# Mutating an antibody Fv against the SPT6 SH2 domain

The target was the SH2 domain of Candida albicans transcription elongation factor SPT6: PFYRNFNYKQAEEYLAPQNVGDYVIRPSSKGASYLTITWKVGNNLFQHLLVEERSRGRFKEYIVDGKTYEDLDQLAFQHIQVIAKNVTDMVRHPK

The starting antibody Fv: VH: EVTLKESGPALVKPTQTLTLTCTFSGFSLSPEGEQVGWIRQPPGKALEWLANIDFGDKKYYNPSLKNRLTISKDTSKNQVVLTMTNMDPVDTATYYCARERLFSFDVWGQGTMVTVSS VL: DIQMTQSPSSLSASVGDRVTITCLASEDNILFVAWYQQKPGKAPKLLIYAAATLQSGVPSRFSGSGSGTDYTLTISSLQPEDFATYYCQQFRNYLYTFGGGTKVEIK

The predicted pose of the binder on its target:
Amino acid sequence: PFYRNFNYKQAEEYLAPQNVGDYVIRPSSKGASYLTITWKVGNNLFQHLLVEERSRGRFKEYIVDGKTYEDLDQLAFQHIQVIAKNVTDMVRHPK
Amino acid sequence: EVTLKESGPALVKPTQTLTLTCTFSGFSLSPEGEQVGWIRQPPGKALEWLANIDFGDKKYYNPSLKNRLTISKDTSKNQVVLTMTNMDPVDTATYYCARERLFSFDVWGQGTMVTVSS
Amino acid sequence: DIQMTQSPSSLSASVGDRVTITCLASEDNILFVAWYQQKPGKAPKLLIYAAATLQSGVPSRFSGSGSGTDYTLTISSLQPEDFATYYCQQFRNYLYTFGGGTKVEIK
Repeated sequence: PFYRNFNYKQAEEYLAPQNVGDYVIRPSSKGASYLTITWKVGNNLFQHLLVEERSRGRFKEYIVDGKTYEDLDQLAFQHIQVIAKNVTDMVRHPK
Repeated sequence: EVTLKESGPALVKPTQTLTLTCTFSGFSLSPEGEQVGWIRQPPGKALEWLANIDFGDKKYYNPSLKNRLTISKDTSKNQVVLTMTNMDPVDTATYYCARERLFSFDVWGQGTMVTVSS
Repeated sequence: DIQMTQSPSSLSASVGDRVTITCLASEDNILFVAWYQQKPGKAPKLLIYAAATLQSGVPSRFSGSGSGTDYTLTISSLQPEDFATYYCQQFRNYLYTFGGGTKVEIK
């Protein structure tokens, strides 16, 4: 449901009206063994994460920055949702 | 493994133009979100950001220096080039290139010392 | 002007001490703050990004906190290898601004 055949501009356009932490998974320009996760970091601010997809028998694993994840949900939680919560908390609790 | 390395002259005369090249590996300036930036540090002093360039060729400059700086990239060579005009002895510093992710610089080159003197 | 005022400029502490370094932004609504460690003759090393997120491979004795204009780096139990200069850095409106640095000396 989060997969889209977007290039980077289409991904940013799609996410622009969405919430911080929202993301889309899209094809990577590096080839078929890679995915890109584009996510909204703030107003008109986006990050694109390169994810390597490897097959381990009948299972797949995903690698970002040398860290290995069993599935994309785990990866999205660690690399997007935790950071998005920190950013949102900073905005919501100004001194 | 992600690495960046700065290259350029160690000595520049006042009024000359400095050209520095950052050659990097382990990532590319592609839609996958990395930027490269330049930061300098005069001897014994604080870090000062100079410029960034992203995969889409958007360029960002320190406003106090923007009329002296030009940043460019050569994606096929994994290189980013910084040009700084009208060098002065106060510009003597170690110049670093670094990968930018999530608005912070997570991997740095070793730096190159540039001395500006006659 | 957007400025980061970092304090103290230097401090001395013993191994095992709790050390706190602060940065004050001249304007609120800072979206991102990072902290760096720099040892003499070396490039800076990222410790903390997004104010409180620990970079991979950084010891858990380092932590960051803060919001609005006030941000802190804490070293819960200072170790001999923590002798270094520490810098905060903010991002706002596509500009990166570093603090003046804090030199931590171990007695």

Binder residues are marked HC (heavy chain) or LC (light chain), and numbering is sequential along each chain. All structures, and all gains, losses and ties, were estimated by computation rather than measured.

The site had a polar side, where CDR-H1 met target Arg26, Ser28, Ser29 and Thr36 near Tyr8. On its hydrophobic side, CDR-H3 and the light chain covered target Val41, Leu45, Ile83 and Val87.

## 1. HC E32Q

HC Glu32, in CDR-H1, hydrogen-bonded to target Ser28, Ser29 and Thr36 and rested against Leu50. Glutamine was predicted to impair binding, and the variant could not be placed reliably. Since glutamine keeps the size but drops the charge, the carboxylate probably mattered.

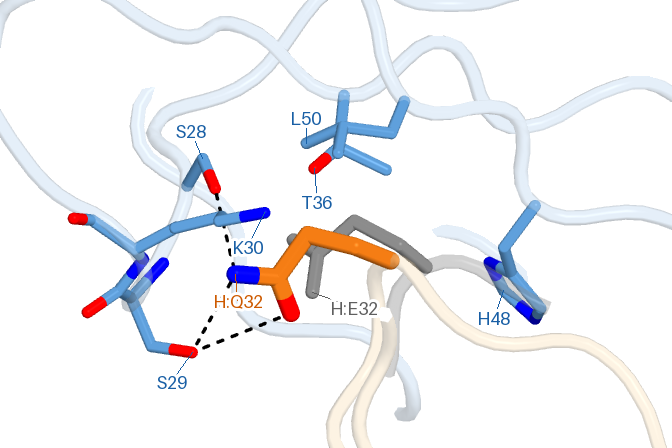
HC E32Q, with the old side chain gray, the new one orange, and target residues including Ser28, Ser29 and Thr36 blue. In every panel, a dashed line is a polar contact in that particular model; some don't hold up in repeat predictions, and the text doesn't count them.

## 2. HC E32D

This mutation shortened the same acid by one methylene. Predicted binding was about unchanged, so the start was retained. Aspartate kept all three hydrogen-bond partners and reached the backbone of target Ser29, suggesting that either acid suited these hydroxyl groups. Elsewhere, HC Arg99 gained a salt bridge to target Asp65.

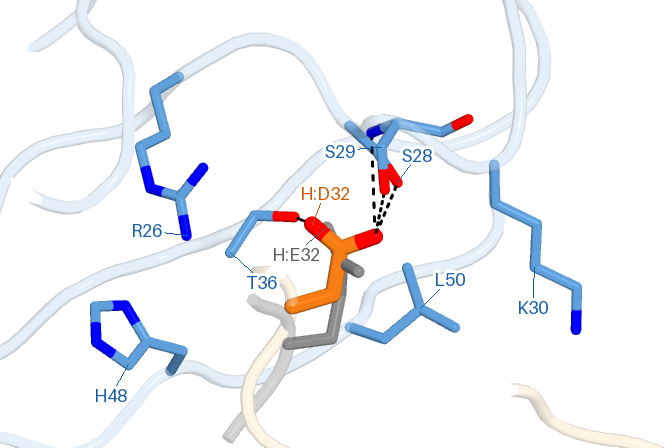
HC E32D with target Arg26, Ser28, Ser29 and Thr36.

## 3. HC S30T/E32H/F55W

HC Ser30 had no lasting contact, HC Glu32 held the polar patch, and HC Phe55 in CDR-H2 leaned on target Tyr8. The variant was inferior by the score, with an uncertain pose. Losing the acid may have been enough, though the mutations were not separated.

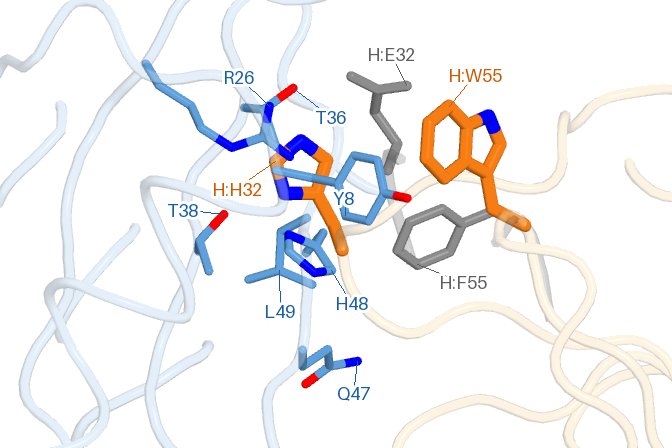
HC E32H/F55W overlaid on the earlier design's pose, with target Tyr8, Arg26 and His48.

## 4. HC E32A

Alanine trimmed away the group that bonded to the target's serines and threonine. This was predicted to impair binding. No dependable pose emerged, but a methyl group cannot accept hydrogen bonds, which likely explained the loss.

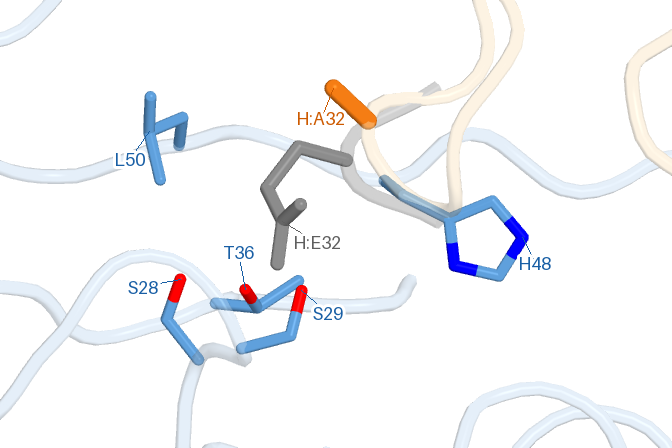
HC E32A beside target Ser28, Ser29 and Thr36.

## 5. HC F55N/R101Q/F103M

HC Phe55 touched target Tyr8. In CDR-H3, HC Arg101 formed a salt bridge with target Asp65, and HC Phe103 covered target Val41 and Leu45. The combination scored as inferior to the start. Its placement was unclear, and removing two rings and a charge together left several plausible causes.

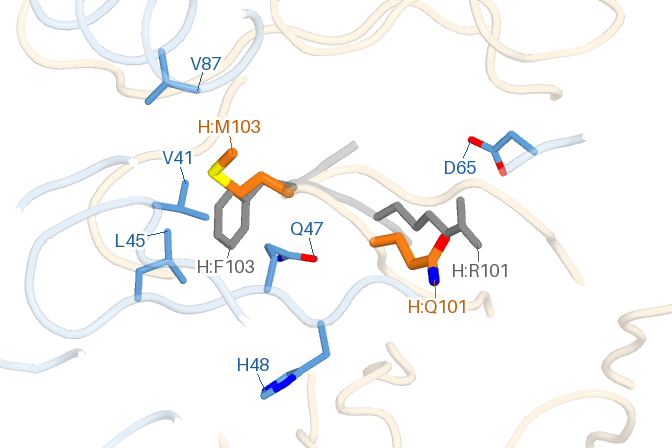
HC R101Q/F103M with target Val41, Leu45 and Asp65.

## 6. HC E32I

A branched hydrocarbon replaced the glutamate facing target Ser28, Ser29, Thr36 and Leu50. It was predicted to impair binding and gave no trustworthy pose. Hydrophobic bulk apparently could not stand in for the acid.

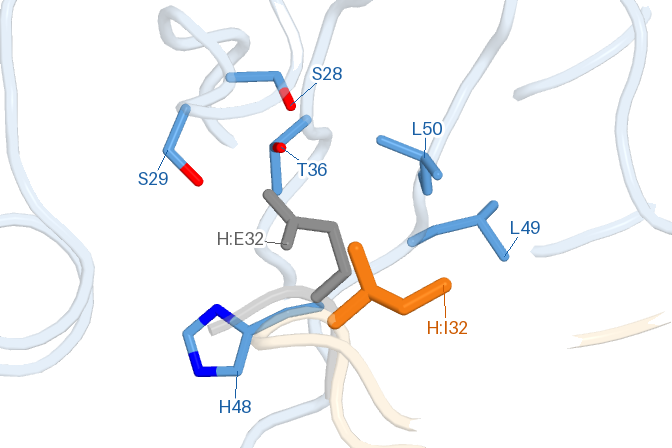
HC E32I near target Ser28, Thr36 and Leu50.

## 7. HC S30K/F103M and LC L31G

HC Ser30 lacked a steady partner, HC Phe103 lay on target Val41 and Leu45, and LC Leu31 in CDR-L1 met target Val87. By the score, the variant was inferior. Its contacts were unresolved, though thinner coverage of the hydrophobic patch was a reasonable suspect.

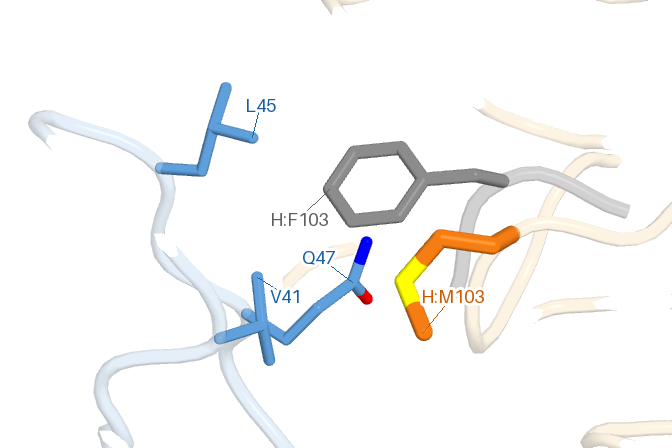
HC F103M with target Val41, Leu45 and Gln47.

## 8. HC E32K

Lysine reversed the charge of the residue bonded to the target's hydroxyl cluster. The mutation was predicted to impair binding, and the pose was doubtful. Nearby target Arg26 might have repelled it, but loss of the acid would also account for the neutral substitutions.

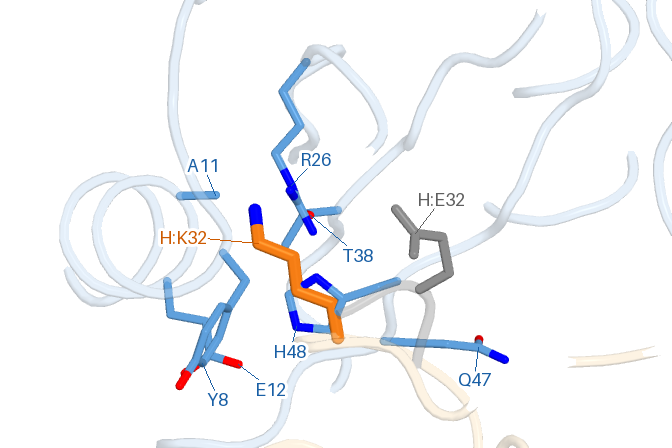
HC E32K superimposed on the earlier design's pose, with target Tyr8, Glu12 and Arg26.

## 9. HC E32D/L102N and LC N29D

HC Glu32 engaged the polar patch, HC Leu102 in CDR-H3 touched target Gln47 and Ile83, and LC Asn29 had no persistent contact. The variant scored about level with the start and was not carried forward. The substitutions seemed tolerated together, although no reliable pose showed how.

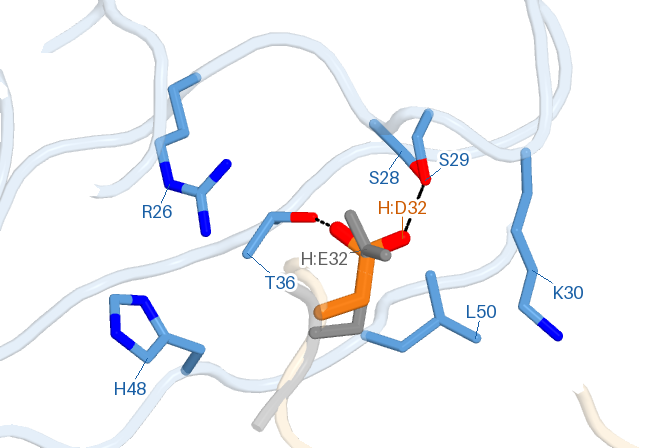
HC E32D among target Arg26, Ser28, Ser29 and Thr36.

## 10. HC G33H/F103M and LC T53S

HC Gly33 grazed target His48, HC Phe103 covered target Val41 and Leu45, and LC Thr53 in CDR-L2 hydrogen-bonded to target Asn86. The set was predicted to impair binding and could not be positioned with confidence. All three variants containing HC F103M had fallen behind, which cast suspicion on it without isolating it.

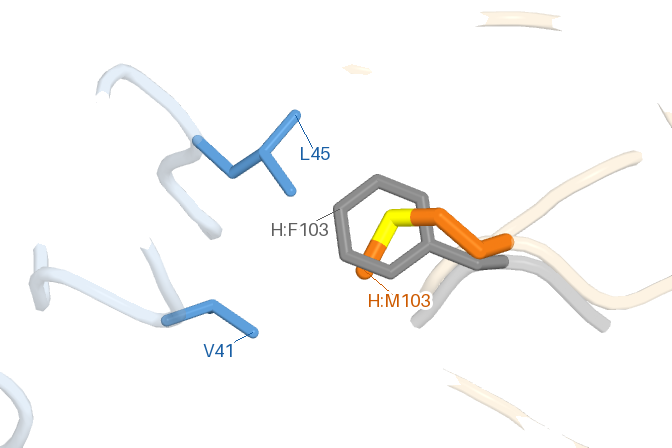
HC F103M beside target Val41 and Leu45.

## 11. HC K58R

HC Lys58, in CDR-H2, had no stable contact with the target. Arginine was predicted to improve binding, making this the best design so far. HC Arg58 formed a salt bridge with target Glu12, on a helix, while HC Glu32 lost its packing against target Thr36. The charge was unchanged, so the gain probably came from arginine's longer reach and its flat guanidinium group, which pairs well with a carboxylate.

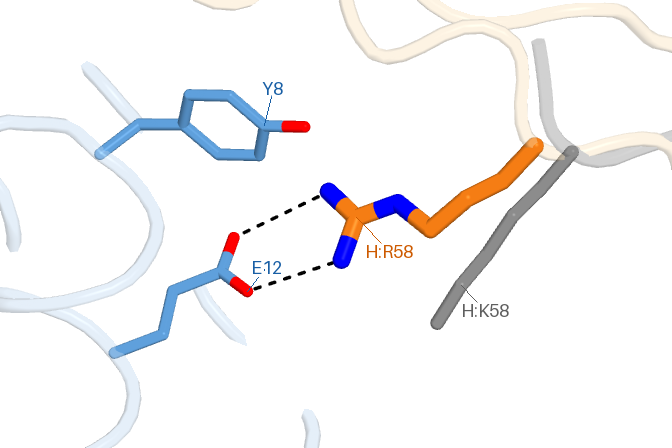
HC K58R with target Tyr8 and Glu12.

## 12. HC P31L/E32D and LC D28V

With HC Arg58 in place, HC Pro31 only brushed target Arg26 and Ser29. HC Glu32 bonded to target Ser29 and Thr36 and touched Leu50, while LC Asp28 skimmed target Pro94 and Lys95. The variant was far superior by the score, and all three mutations were kept.

HC Leu31 now lay against target Lys30, and LC Val28 against target Pro94. HC Asp32 formed a salt bridge with target Arg26 and contacted Tyr8 and His48. Because HC E32D alone had been neutral in the start, its surroundings likely mattered: replacing the rigid proline may have let the shorter acid settle differently. No single mutation could be credited.

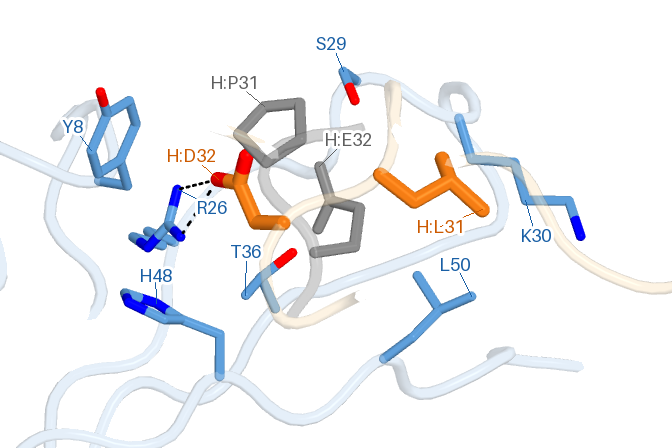
HC P31L/E32D with target Tyr8, Arg26, Lys30 and His48.

## 13. HC L102N and LC F32M/A51Q

HC Leu102 rested on target Gln47, LC Phe32 covered target Val41, Ile83 and Val87, and LC Ala51 just reached target Met90. Together the mutations were predicted to improve binding, and the variant became the best design so far.

The pose shifted. HC Asn102 hydrogen-bonded to target Gln47 and touched Ile83, LC Met32 had no steady partner, and LC Gln51 grazed target Asn86. LC Leu31 picked up target Val41, while HC Ser30 lost a backbone hydrogen bond to target Ser29 and LC Val28 left target Pro94. The amide pairing and repositioning may have outweighed the lost aromatic packing, though HC L102N had also appeared in the neutral variant 9.

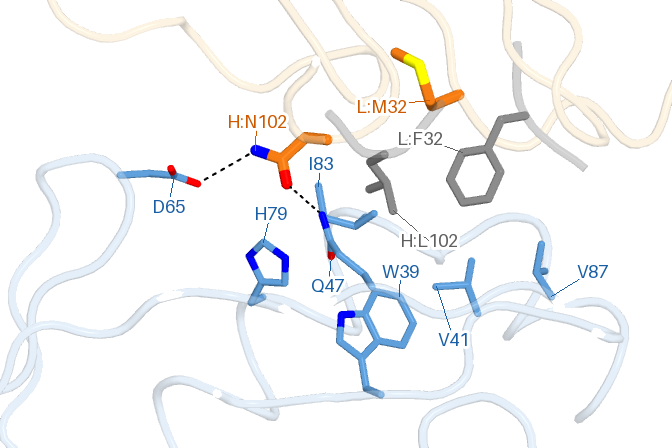
HC L102N and LC F32M with target Val41, Gln47, Ile83 and Val87.

## 14. HC L31F/F55N and LC L31V

HC Leu31 contacted target Lys30 and Leu50, HC Phe55 target Tyr8 and His48, and LC Leu31 target Val41 and Val87. This variant was predicted to impair binding severely.

LC Val31 kept both partners, but HC Phe31 held only target Lys30, and HC Asn55 made no lasting contact. HC Asp32 also lost target Tyr8, and HC Phe103 lost target Leu45. Removing the ring at HC 55 was a likely contributor, and new contacts such as HC Arg58 on target Tyr8 evidently did not compensate.

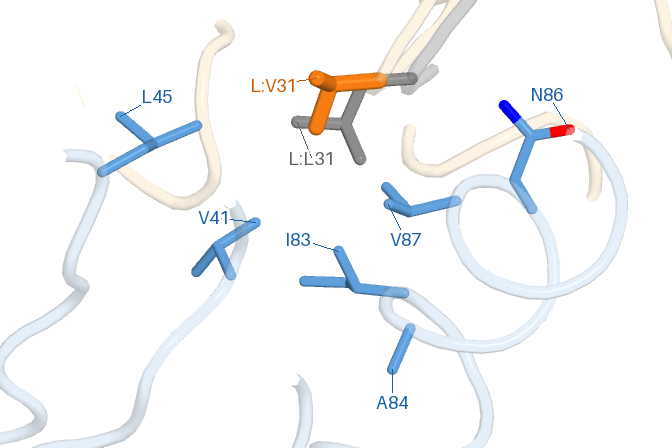
LC L31V near target Val41, Leu45 and Val87.

## 15. HC F55W and LC L31I/F91N

HC Phe55 sat against target Tyr8 and His48, LC Leu31 against target Val41 and Val87, and LC Phe91 in CDR-L3 against target Leu45. The result was inferior by the score.

In a shifted pose, HC Trp55 retained both partners, but LC Ile31 disengaged and LC Asn91 scarcely reached target Leu45. LC Tyr94 also lost its hydrogen bond to the backbone of target Asn44. Despite some new packing elsewhere, this pointed more toward the light chain than the tryptophan.

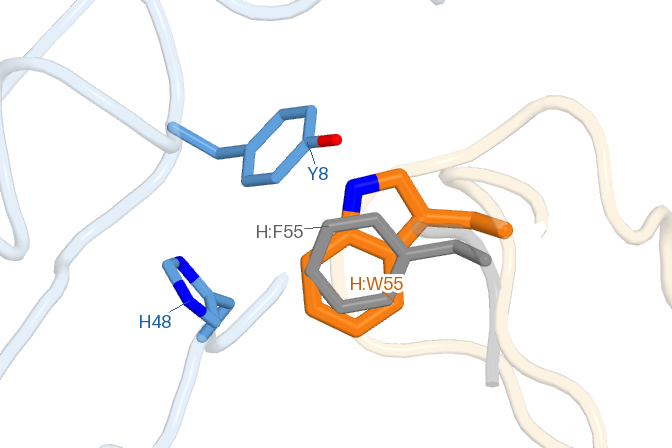
HC F55W with target Tyr8 and His48.

## 16. HC D32E and LC L31I/Y94N

HC Asp32 paired with target Arg26 and touched Tyr8 and His48, and LC Leu31 covered target Val41 and Val87. LC Tyr94 bonded to the backbone of target Asn44 and lay on Leu45. The mutations were predicted to impair binding and were dropped.

HC Glu32 kept the salt bridge but lost target His48, while LC Ile31 kept both valines. LC Asn94 lost the hydrogen bond and most of its contact with target Leu45, which HC Phe103 also left. Asparagine was probably too short for tyrosine's two jobs, although the other mutations may have contributed.

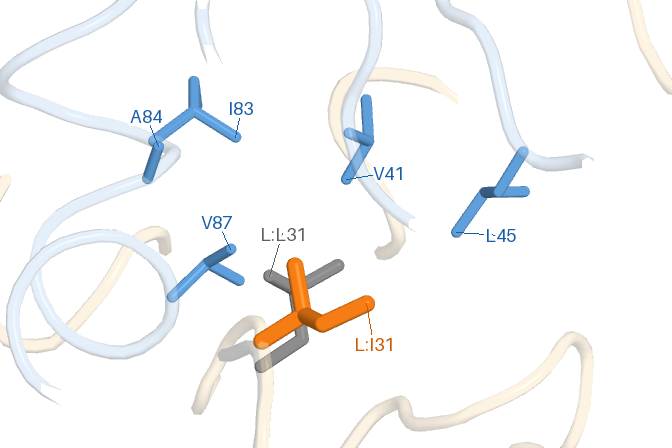
LC L31I with target Val41, Ile83 and Val87.

## The best design and what the target wants

Variant 13 was best overall, far superior to the start by the score and with a confidently predicted interface. It carried HC P31L/E32D/K58R/L102N and LC D28V/F32M/A51Q.

Its sequence: VH: EVTLKESGPALVKPTQTLTLTCTFSGFSLSLDGEQVGWIRQPPGKALEWLANIDFGDRKYYNPSLKNRLTISKDTSKNQVVLTMTNMDPVDTATYYCARERNFSFDVWGQGTMVTVSS VL: DIQMTQSPSSLSASVGDRVTITCLASEVNILMVAWYQQKPGKAPKLLIYAQATLQSGVPSRFSGSGSGTDYTLTISSLQPEDFATYYCQQFRNYLYTFGGGTKVEIK

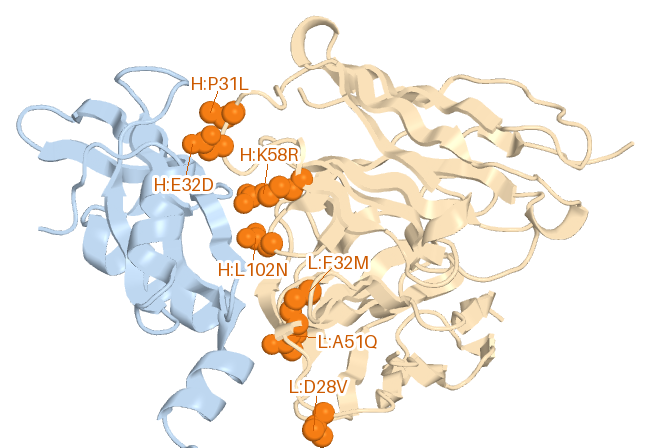
The whole final complex, with the target pale blue, the binder pale orange and side chains that differ from the start as orange spheres.

On the polar side, the predictions favored an acid at HC 32, finally an aspartate paired with target Arg26, next to a leucine at HC 31 on target Lys30 and Leu50. They also favored an aromatic ring at HC 55 against target Tyr8 and His48. Arginine at HC 58, reaching target Glu12, was the only gain traced to a single mutation.

On the hydrophobic side, they favored large side chains over target Val41, Leu45, Ile83 and Val87, supplied by HC Phe103 and LC Leu31, Phe91 and Tyr94. Hydrogen bonds bordered that patch, from HC Asn102 to target Gln47 and from LC Tyr94 to the backbone of target Asn44.

The clearest thing to avoid was a neutral or positive residue at HC 32. The predictions also disfavored giving up the rings at HC 55, HC 103, LC 91 and LC 94, though that evidence came only from combined mutations.